# Antibody Fv mutations against a Kribbella recombinase family protein

Target, a recombinase family protein from Kribbella: MTGKAPAVAYVNANLLITESEVTRVRESMARFADEWGYDLDRVHVEDRTSGRSAFNAMVTQLTAEDITTVLVPSLHHFAGIGHPVEVKNHLQLLTAGRVIPTGTT

Starting Fv, numbered sequentially along the heavy chain (HC) and light chain (LC): VH: QVQLQQSGAEVKKPGSSVKVSCKASGGSLNNYIISWVRQAPGQGLEWMGGILPLLDNTNYAQKFQGRVTITADESTSTAYMELSSLRSEDTAVYYCAQNHSDIRVLYYWGKGTLVTVSS VL: SYVLTQPPSASGTPGQRVAISCSGSNSNTRYKGTHWYQQLPGAAPKLLIYSNNKRASGVPDRFSGSNSGTSASLAISRLQSEDEADYYCAARKITGIILVFGGGTKVTVL

Backbone model:
């Protein structure tokens, strides 16, 4: 059995209008992970009540578990943290790995 | 070019705390890894901890866990290292350092701050 | 608790090649990449080599880095009197910002 590379995902639900959109994005990211050989361990979801605590939890998981791949629907999901390209670059600095936009809404 | 300007030398009594500052004159701290490295007289380099302010990520070497606090103030482009419960063994030069934009290791170094702990 | 081990000293005469080893534990797979710093007397450290073998900007090509197994090496070819300094290897955790230094090697130019 071939092992899949570990990954986590980040979703800013504040960019999405409905809970059904959040569900569709999560399912699409899980499908992307399966198709491209990632073992998607967790989807960190930011909502109206979390501020950036989901993002911070993701960063903690990345370094605690040495996970080098972050999936995100698009880089705009980082806009609550900082400039999207800068956040991507800093996550890649932190992990020596990649932030991969999956192309979902 | 980034220049890191550190606060001046300090003399402290055992049991007190010291807070050393490190101001980045050439840019924002928010986009960089900022680390603190100390060197006791005649000794080697010792990484104490660091911060990546944009990601709200702070880590400490186990030896200093519980005594060291590293923070950053982006509005003043200044990082801080506070070491509490000082002992004579904490007498050292304390350096701040940061990475270059695409190099993941420490590249720019401050000149160091001597902290002397004596009774 | 990751430890990088360097010889405490090395020496050579001008024009010679000096090499400094940096040994790590295989049991700690959570660290990757070897970096090298030079510290001239009275100065802050200066990055020489990063990611095993890449020279930092402005570093002469007589400084080179290499890896073999769990050991890394910094080589100084065509040794010059200004190369007399302390040299530190360092390794960074695979993820995160944690960095570990070796104990340092004093290079003496005879």
């Amino acid at each position: 059995m071939t092992g899949k590379a570990p990954a986590v995902a980040y979703v800013n639900a504040n960019l999405l209008i409905t809970e059904s959109e959040v569900t569709r994005v999560r399912e699409s990211m899980a499908r992307f992970a399966d198709e491209w050989g990632y073992d998607l361990d967790r989807v960190h979801v930011e909502d109206r009540t979390s501020g950036r605590s989901a993002f911070n939890a993701m960063v903690t998981q990345l370094t605690a578990e040495d996970i080098t791949t972050v999936l995100v629907p698009s880089l705009h999901h980082f806009a609550g943290i900082g400039h999207p390209v800068e956040v991507k670059n800093h996550l890649q600095l932190l992990t020596a790995g990649r932030v991969i936009p999956t192309g979902t809404t | 070019q980034v220049q890191l300007q550190q606060s001046g030398a300090e003399v402290k009594k055992p049991g007190s705390s010291v807070k050393v500052s490190c101001k980045a004159s050439g840019g924002s701290l928010n986009n960089y890894i900022i680390s603190w490295v100390r060197q006791a007289p005649g000794q080697g380099l010792e990484w104490m901890g660091g911060i990546l302010p944009l990601l709200d990520n702070t880590n400490y070497a186990q030896k200093f866990q519980g005594r060291v606090t590293i923070t950053a103030d982006e509005s003043t482009s200044t990082a801080y290292m506070e070491l509490s419960s000082l002992r004579s063994e904490d007498t050292a030069v304390y350096y701040c350092a940061q990475n270059h934009s695409d190099i993941r290791v420490l590249y720019y170094w401050g000149k160091g701050t001597l902290v002397t702990v004596s009774s | 608790s990751y430890v990088l081990t360097q010889p405490p000293s090395a020496s050579g005469t001008p024009g010679q090649r000096v090499a400094i080893s940096c040994s790590g534990s295989n049991s700690n797979t959570r660290y990757k990449g070897t970096h090298w710093y030079q510290q001239l007397p009275g100065a802050a450290p200066k990055l020489l080599i990063y990611s095993n073998n890449k020279r930092a900007s402005g570093v002469p090509d007589r400084f080179s880095g290499s890896n073999s197994g769990t050991s890394a090496s910094l080589a100084i070819s065509r040794l010059q009197s200004e190369d007399e300094a302390d040299y530190y290897c360092a390794a960074r955790k695979i993820t995160g910002i944690i960095l570990v230094f070796g104990g340092g090697t004093k290079v003496t130019v005879l």

All structures and binding effects here come from computation, not measurement.

## LC Ile97 to Arg

LC Ile97, in CDR-L3, only grazes target Leu94. With Arg, predicted interaction with the target is strongly disfavoured. The complex cannot be modelled reliably, perhaps because a charge sits poorly beside that leucine.

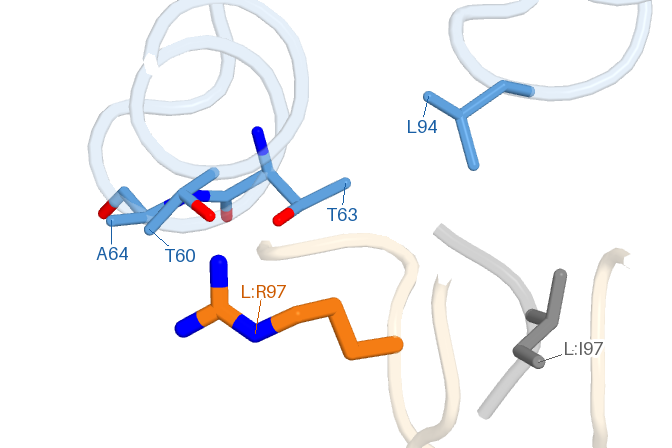
LC Ile97 (gray) to Arg (orange), overlaid on the earlier pose, with target Thr63 and Leu94 (blue). The close-ups each come from a single predicted structure, whose polar contacts are dashed; only those that persist from model to model count as bonds in the text.

## HC Leu54 to Phe

HC Leu54, in CDR-H2, lies against target Glu86, Val87 and His90, and its backbone hydrogen-bonds to target Arg52. With Phe, predicted affinity rises, making this the best design so far. The ring keeps the same packing partners and probably covers that helical surface more fully. HC Asn31 gains a hydrogen bond to target His90, although the bonds to target Arg52 and Asn56 made by HC 54 and 56 drop out.

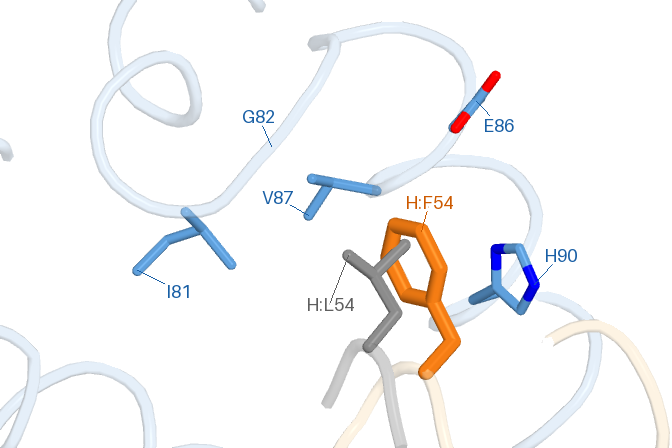
HC Leu54 to Phe, with target Glu86, Val87 and His90.

## LC Ile94 to Ser

LC Ile94, in CDR-L3, rests against target Asp66. The computed consequence of Ser is a loss in binding. Serine hardly reaches the aspartate, suggesting that bulk matters more here than a hydroxyl.

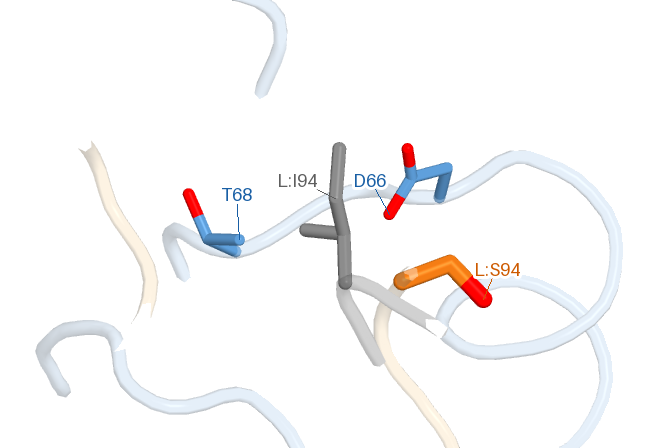
LC Ile94 to Ser, with target Asp66 and Thr68.

## HC Leu55 to His

HC Leu55, in CDR-H2, nestles among target Phe55, His90, Leu91 and Leu94. Histidine greatly weakens predicted binding relative to the best design so far. It hydrogen-bonds to target Arg52 but loses both leucines, apparently a poor trade in so hydrophobic a site.

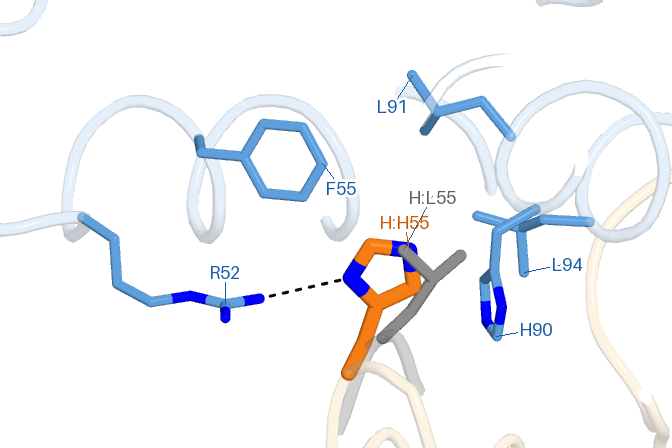
HC Leu55 to His, with target Arg52, Phe55, Leu91 and Leu94.

## HC Ile33 to Leu

HC Ile33, in CDR-H1, touches target Leu93. In the Leu variant, modelled interaction is disfavoured. Leucine makes no lasting target contact, so side-chain shape seems to matter even at equal size.

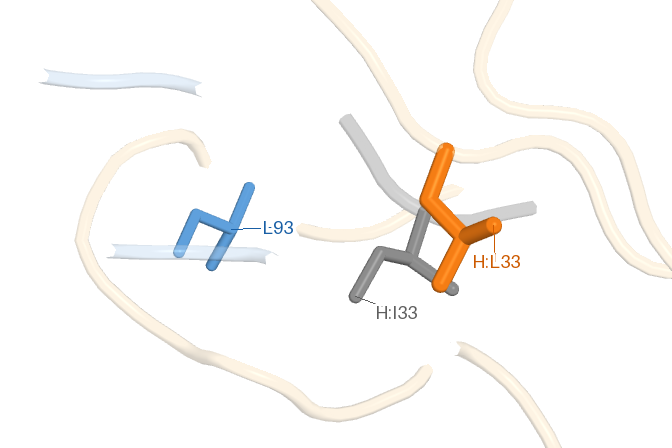
HC Ile33 to Leu, with target Leu93.

## LC Thr95 to Val

LC Thr95, in CDR-L3, hydrogen-bonds to target Asp66 and the backbone of target Leu62 and Thr63, while lying against target Thr63, Asp66 and Thr95. With Val, predicted affinity stays about where it was, and Thr is retained. The similarly shaped valine packs against all four residues, which may offset the missing hydrogen bonds.

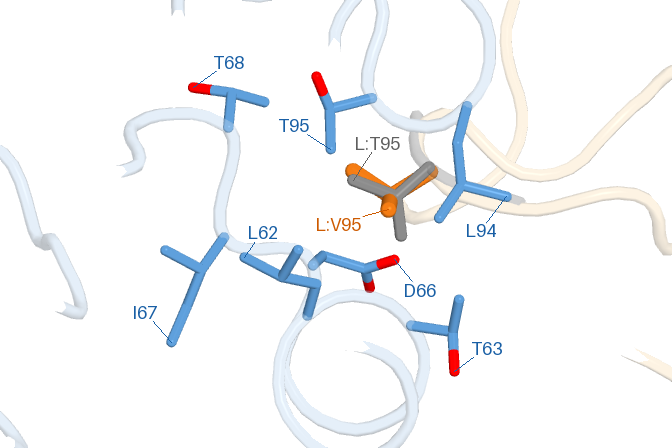
LC Thr95 to Val, with target Leu62, Thr63, Asp66 and Thr95.

## HC Ile33 to Val

This mutation shortens HC Ile33, the neighbour of target Leu93, by one carbon. The computed result is a loss in binding. Valine has no stable contact, and HC Arg104 loses its bond to the target Leu93 backbone. Isoleucine's branching and length may both be needed.

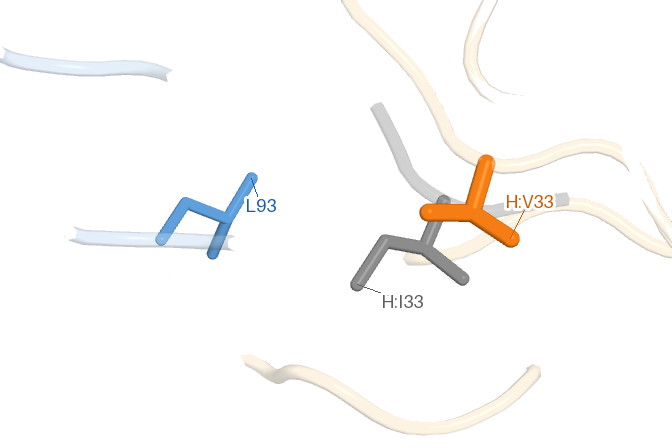
HC Ile33 to Val, with target Leu93.

## LC Gly96 to Thr

LC Gly96, in CDR-L3, forms a backbone-to-backbone hydrogen bond with target Leu94. Threonine weakens predicted binding. That bond survives, and LC Arg92 gains bonds to the target backbone, but HC Arg104 and LC Arg30 lose theirs. The added side chain may shift how the loops sit.

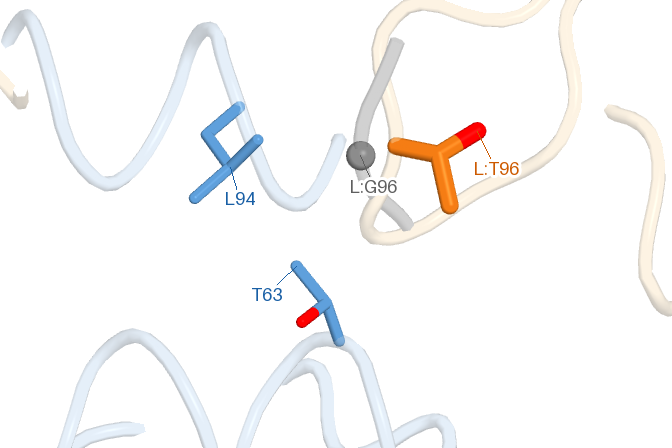
LC Gly96 to Thr, with target Thr63 and Leu94.

## LC Thr95 to Arg and LC Gly96 to His

LC Thr95 sits against target Leu62, Thr63, Asp66 and Thr95, and LC Gly96 bonds to the target Leu94 backbone. In this double variant, predicted interaction is strongly disfavoured. No dependable binding mode emerges. Two large side chains probably crowd the loop tip, though their effects cannot be separated.

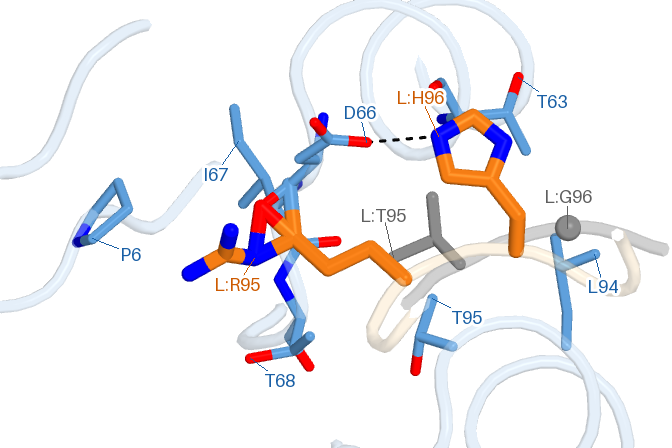
LC Thr95 to Arg and Gly96 to His, with target Thr63, Asp66 and Leu94.

## HC Phe54 to Met and HC Asn99 to His

HC Phe54 covers target Glu86, Val87 and His90, while HC Asn99, in CDR-H3, brushes target Leu93. With Met and His, predicted affinity falls. Met54 keeps those partners and adds a backbone bond to target Arg52, but His99 makes no persistent contact and HC Asn31 loses both its packing and its side-chain bond with target His90. Either mutation could be responsible.

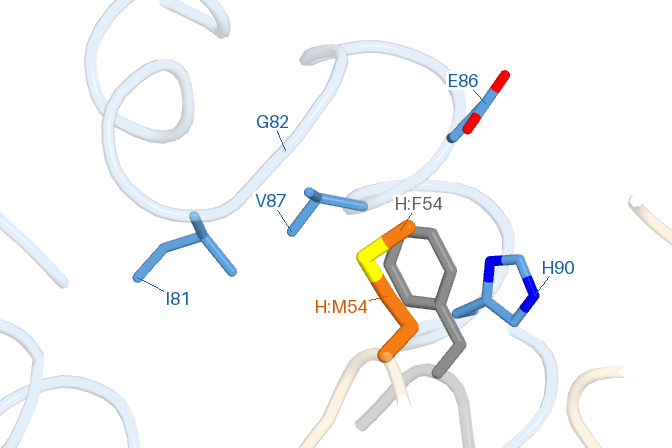
HC Phe54 to Met, with target Glu86, Val87 and His90.

## HC Leu55 to Arg and LC Lys93 to Gln

HC Leu55 occupies the patch around target Phe55, Leu91 and Leu94. LC Lys93, in CDR-L3, forms a salt bridge with target Asp66 and bonds to the target Thr63 backbone. The computed consequence of this pair is a large loss in binding, and the pose becomes uncertain. Burying a charge and removing a salt bridge are both plausible causes.

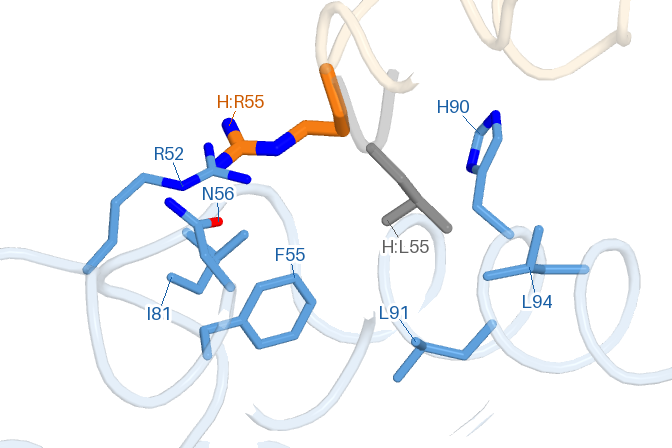
HC Leu55 to Arg, overlaid on the earlier pose, with target Phe55, Leu91 and Leu94.

## LC Ile97 to Phe

LC Ile97 makes only glancing contact with target Leu94. With Phe, predicted binding is essentially unchanged, so Ile stays. The ring packs against that leucine without evident benefit. Its tolerance suggests that arginine's problem here is charge more than size.

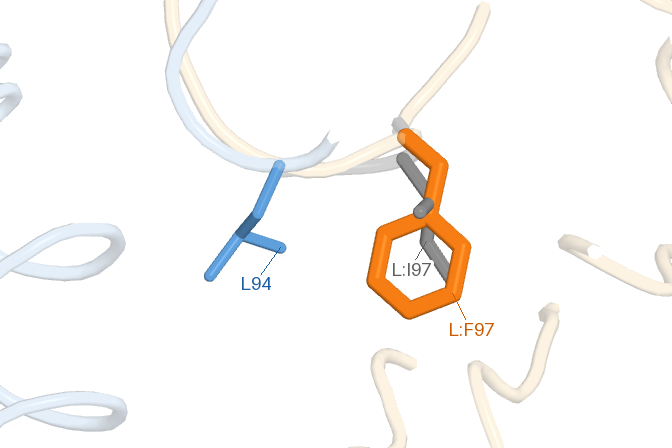
LC Ile97 to Phe, with target Leu94.

## HC Ile103 to Thr

HC Ile103, in CDR-H3, has no regular contact with the target. In the Thr variant, modelled interaction is favoured, and it becomes the best design so far. Threonine only skims target Leu93, so the effect may be indirect. HC Arg104 now packs against target Leu94 instead of Ala96 and HC Asp56 regains its bond to target Asn56, while HC Ile33 and Leu52 lose packing. These mixed shifts do not clearly explain the gain.

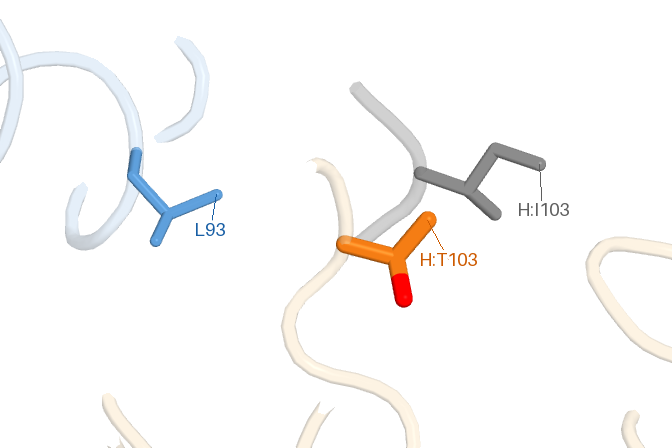
HC Ile103 to Thr, with target Leu93.

## HC Leu55 to Pro

HC Leu55 contacts target Phe55, His90, Leu91 and Leu94, with a backbone bond to target Arg52. With Pro, predicted affinity falls. Proline touches target Ile81 and His90 but leaves the hydrophobic patch, and HC Phe54 loses all three packing partners. The rigid ring probably reshapes CDR-H2.

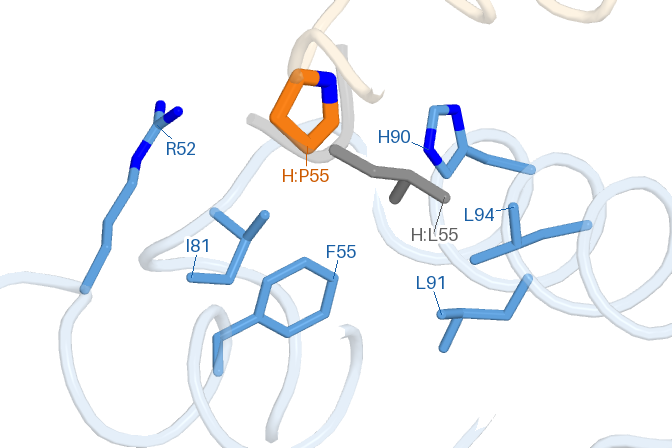
HC Leu55 to Pro, with target Phe55, Ile81, His90 and Leu94.

## HC Asn59 to Leu

HC Asn59, in CDR-H2, lightly touches target Thr63. The computed consequence of Leu is a loss in binding. Leucine finds no consistent partner, but so small a contact change leaves the result largely unexplained.

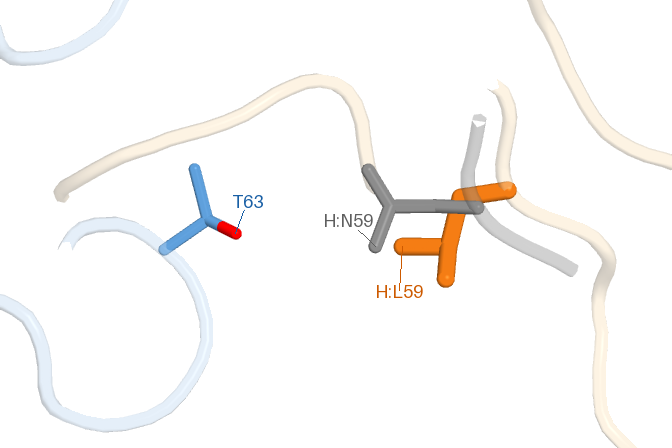
HC Asn59 to Leu, with target Thr63.

## HC Asp56 to Ile

HC Asp56, in CDR-H2, touches and hydrogen-bonds to target Asn56. Isoleucine improves predicted binding, and the variant is now the best design so far. It lies against target Arg52 instead. Nonpolar contact with the arginine's long side chain may be worth more than the hydrogen bond it replaces.

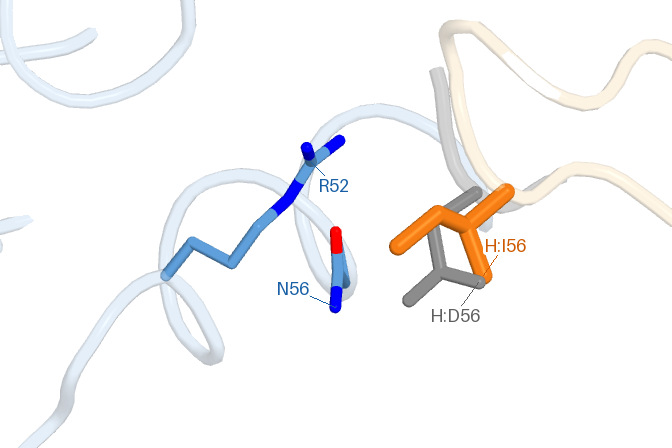
HC Asp56 to Ile, with target Arg52 and Asn56.

## HC Phe54 to His

HC Phe54 spans target Glu86, Val87 and His90, and its backbone here bonds to target Arg52. In the His variant, predicted interaction is strongly disfavoured. Of these contacts, only His90 remains. A ring alone seems insufficient, as the smaller, polar imidazole covers less of this surface than Leu or Phe.

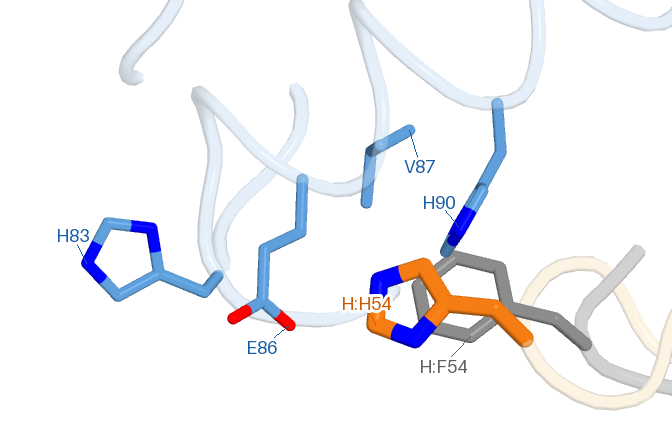
HC Phe54 to His, with target Glu86, Val87 and His90.

## HC Leu52 to Tyr and LC Thr95 to Val

HC Leu52, in CDR-H2, now scarcely meets target His90 and Leu94. LC Thr95 hydrogen-bonds to target Leu62, Thr63 and Asp66. With Tyr and Val, predicted affinity rises, and both are kept. Tyr52 packs against target His90 and Leu94 and hydrogen-bonds to the histidine, while Val95 again trades hydrogen bonds for packing. Valine alone is neutral in an earlier design, which points toward tyrosine, but Tyr52 is not tested alone.

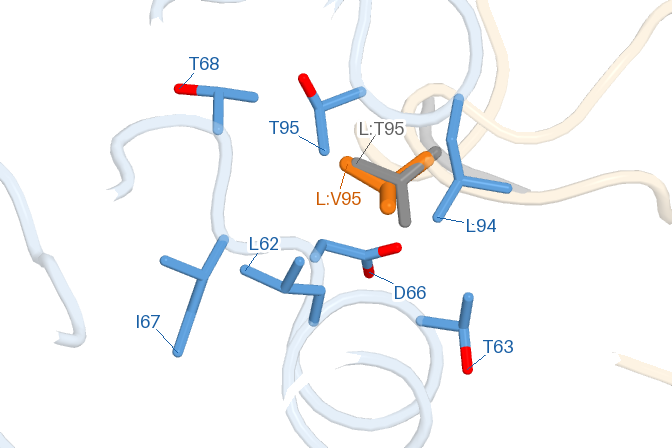
LC Thr95 to Val, with target Leu62, Thr63, Asp66 and Thr95.

## The resulting design

The best design overall carries HC Leu52 to Tyr, Leu54 to Phe, Asp56 to Ile and Ile103 to Thr, plus LC Thr95 to Val. It is predicted to bind far better than the starting Fv, with a confidently modelled interface.

Final sequence: VH: QVQLQQSGAEVKKPGSSVKVSCKASGGSLNNYIISWVRQAPGQGLEWMGGIYPFLINTNYAQKFQGRVTITADESTSTAYMELSSLRSEDTAVYYCAQNHSDTRVLYYWGKGTLVTVSS VL: SYVLTQPPSASGTPGQRVAISCSGSNSNTRYKGTHWYQQLPGAAPKLLIYSNNKRASGVPDRFSGSNSGTSASLAISRLQSEDEADYYCAARKIVGIILVFGGGTKVTVL

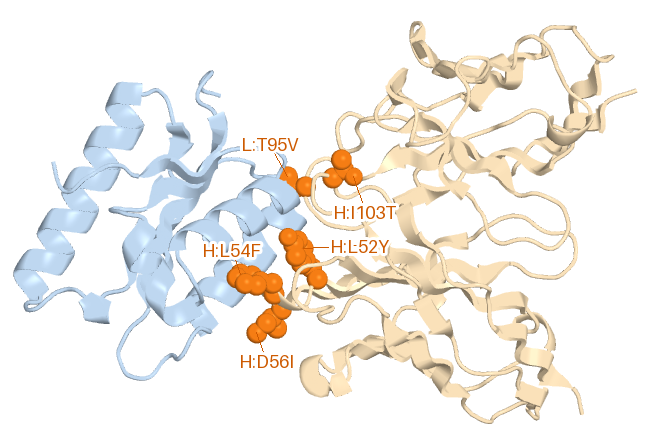
The final complex, with the target pale blue, the binder pale orange and the mutated side chains as orange spheres.

## What this target wants from a binder

The predictions favour a largely hydrophobic CDR-H2 against the target's helices. That means Leu at HC 55 among target Phe55, Leu91 and Leu94, Phe at HC 54 over target Glu86, Val87 and His90, and Ile at HC 56 beside target Arg52. HC Tyr52 and Asn31 supply hydrogen bonds to target His90. Near target Leu93, the models prefer Ile at HC 33 and Thr at HC 103, with HC Arg104 bonding to the backbone of target Leu93 and Leu94.

On the light chain, the favoured design meets target Asp66 with the positive charges of LC Arg30 and Lys93. It keeps a compact CDR-L3 tip, with Thr or Val at LC 95 and Gly at LC 96, flanked by Ile at LC 94 and a nonpolar residue at LC 97.

The predictions argue against His at HC 54 or 55, Pro at HC 55, Leu at HC 59, Ser at LC 94, Arg at LC 97 and added bulk at the CDR-L3 tip.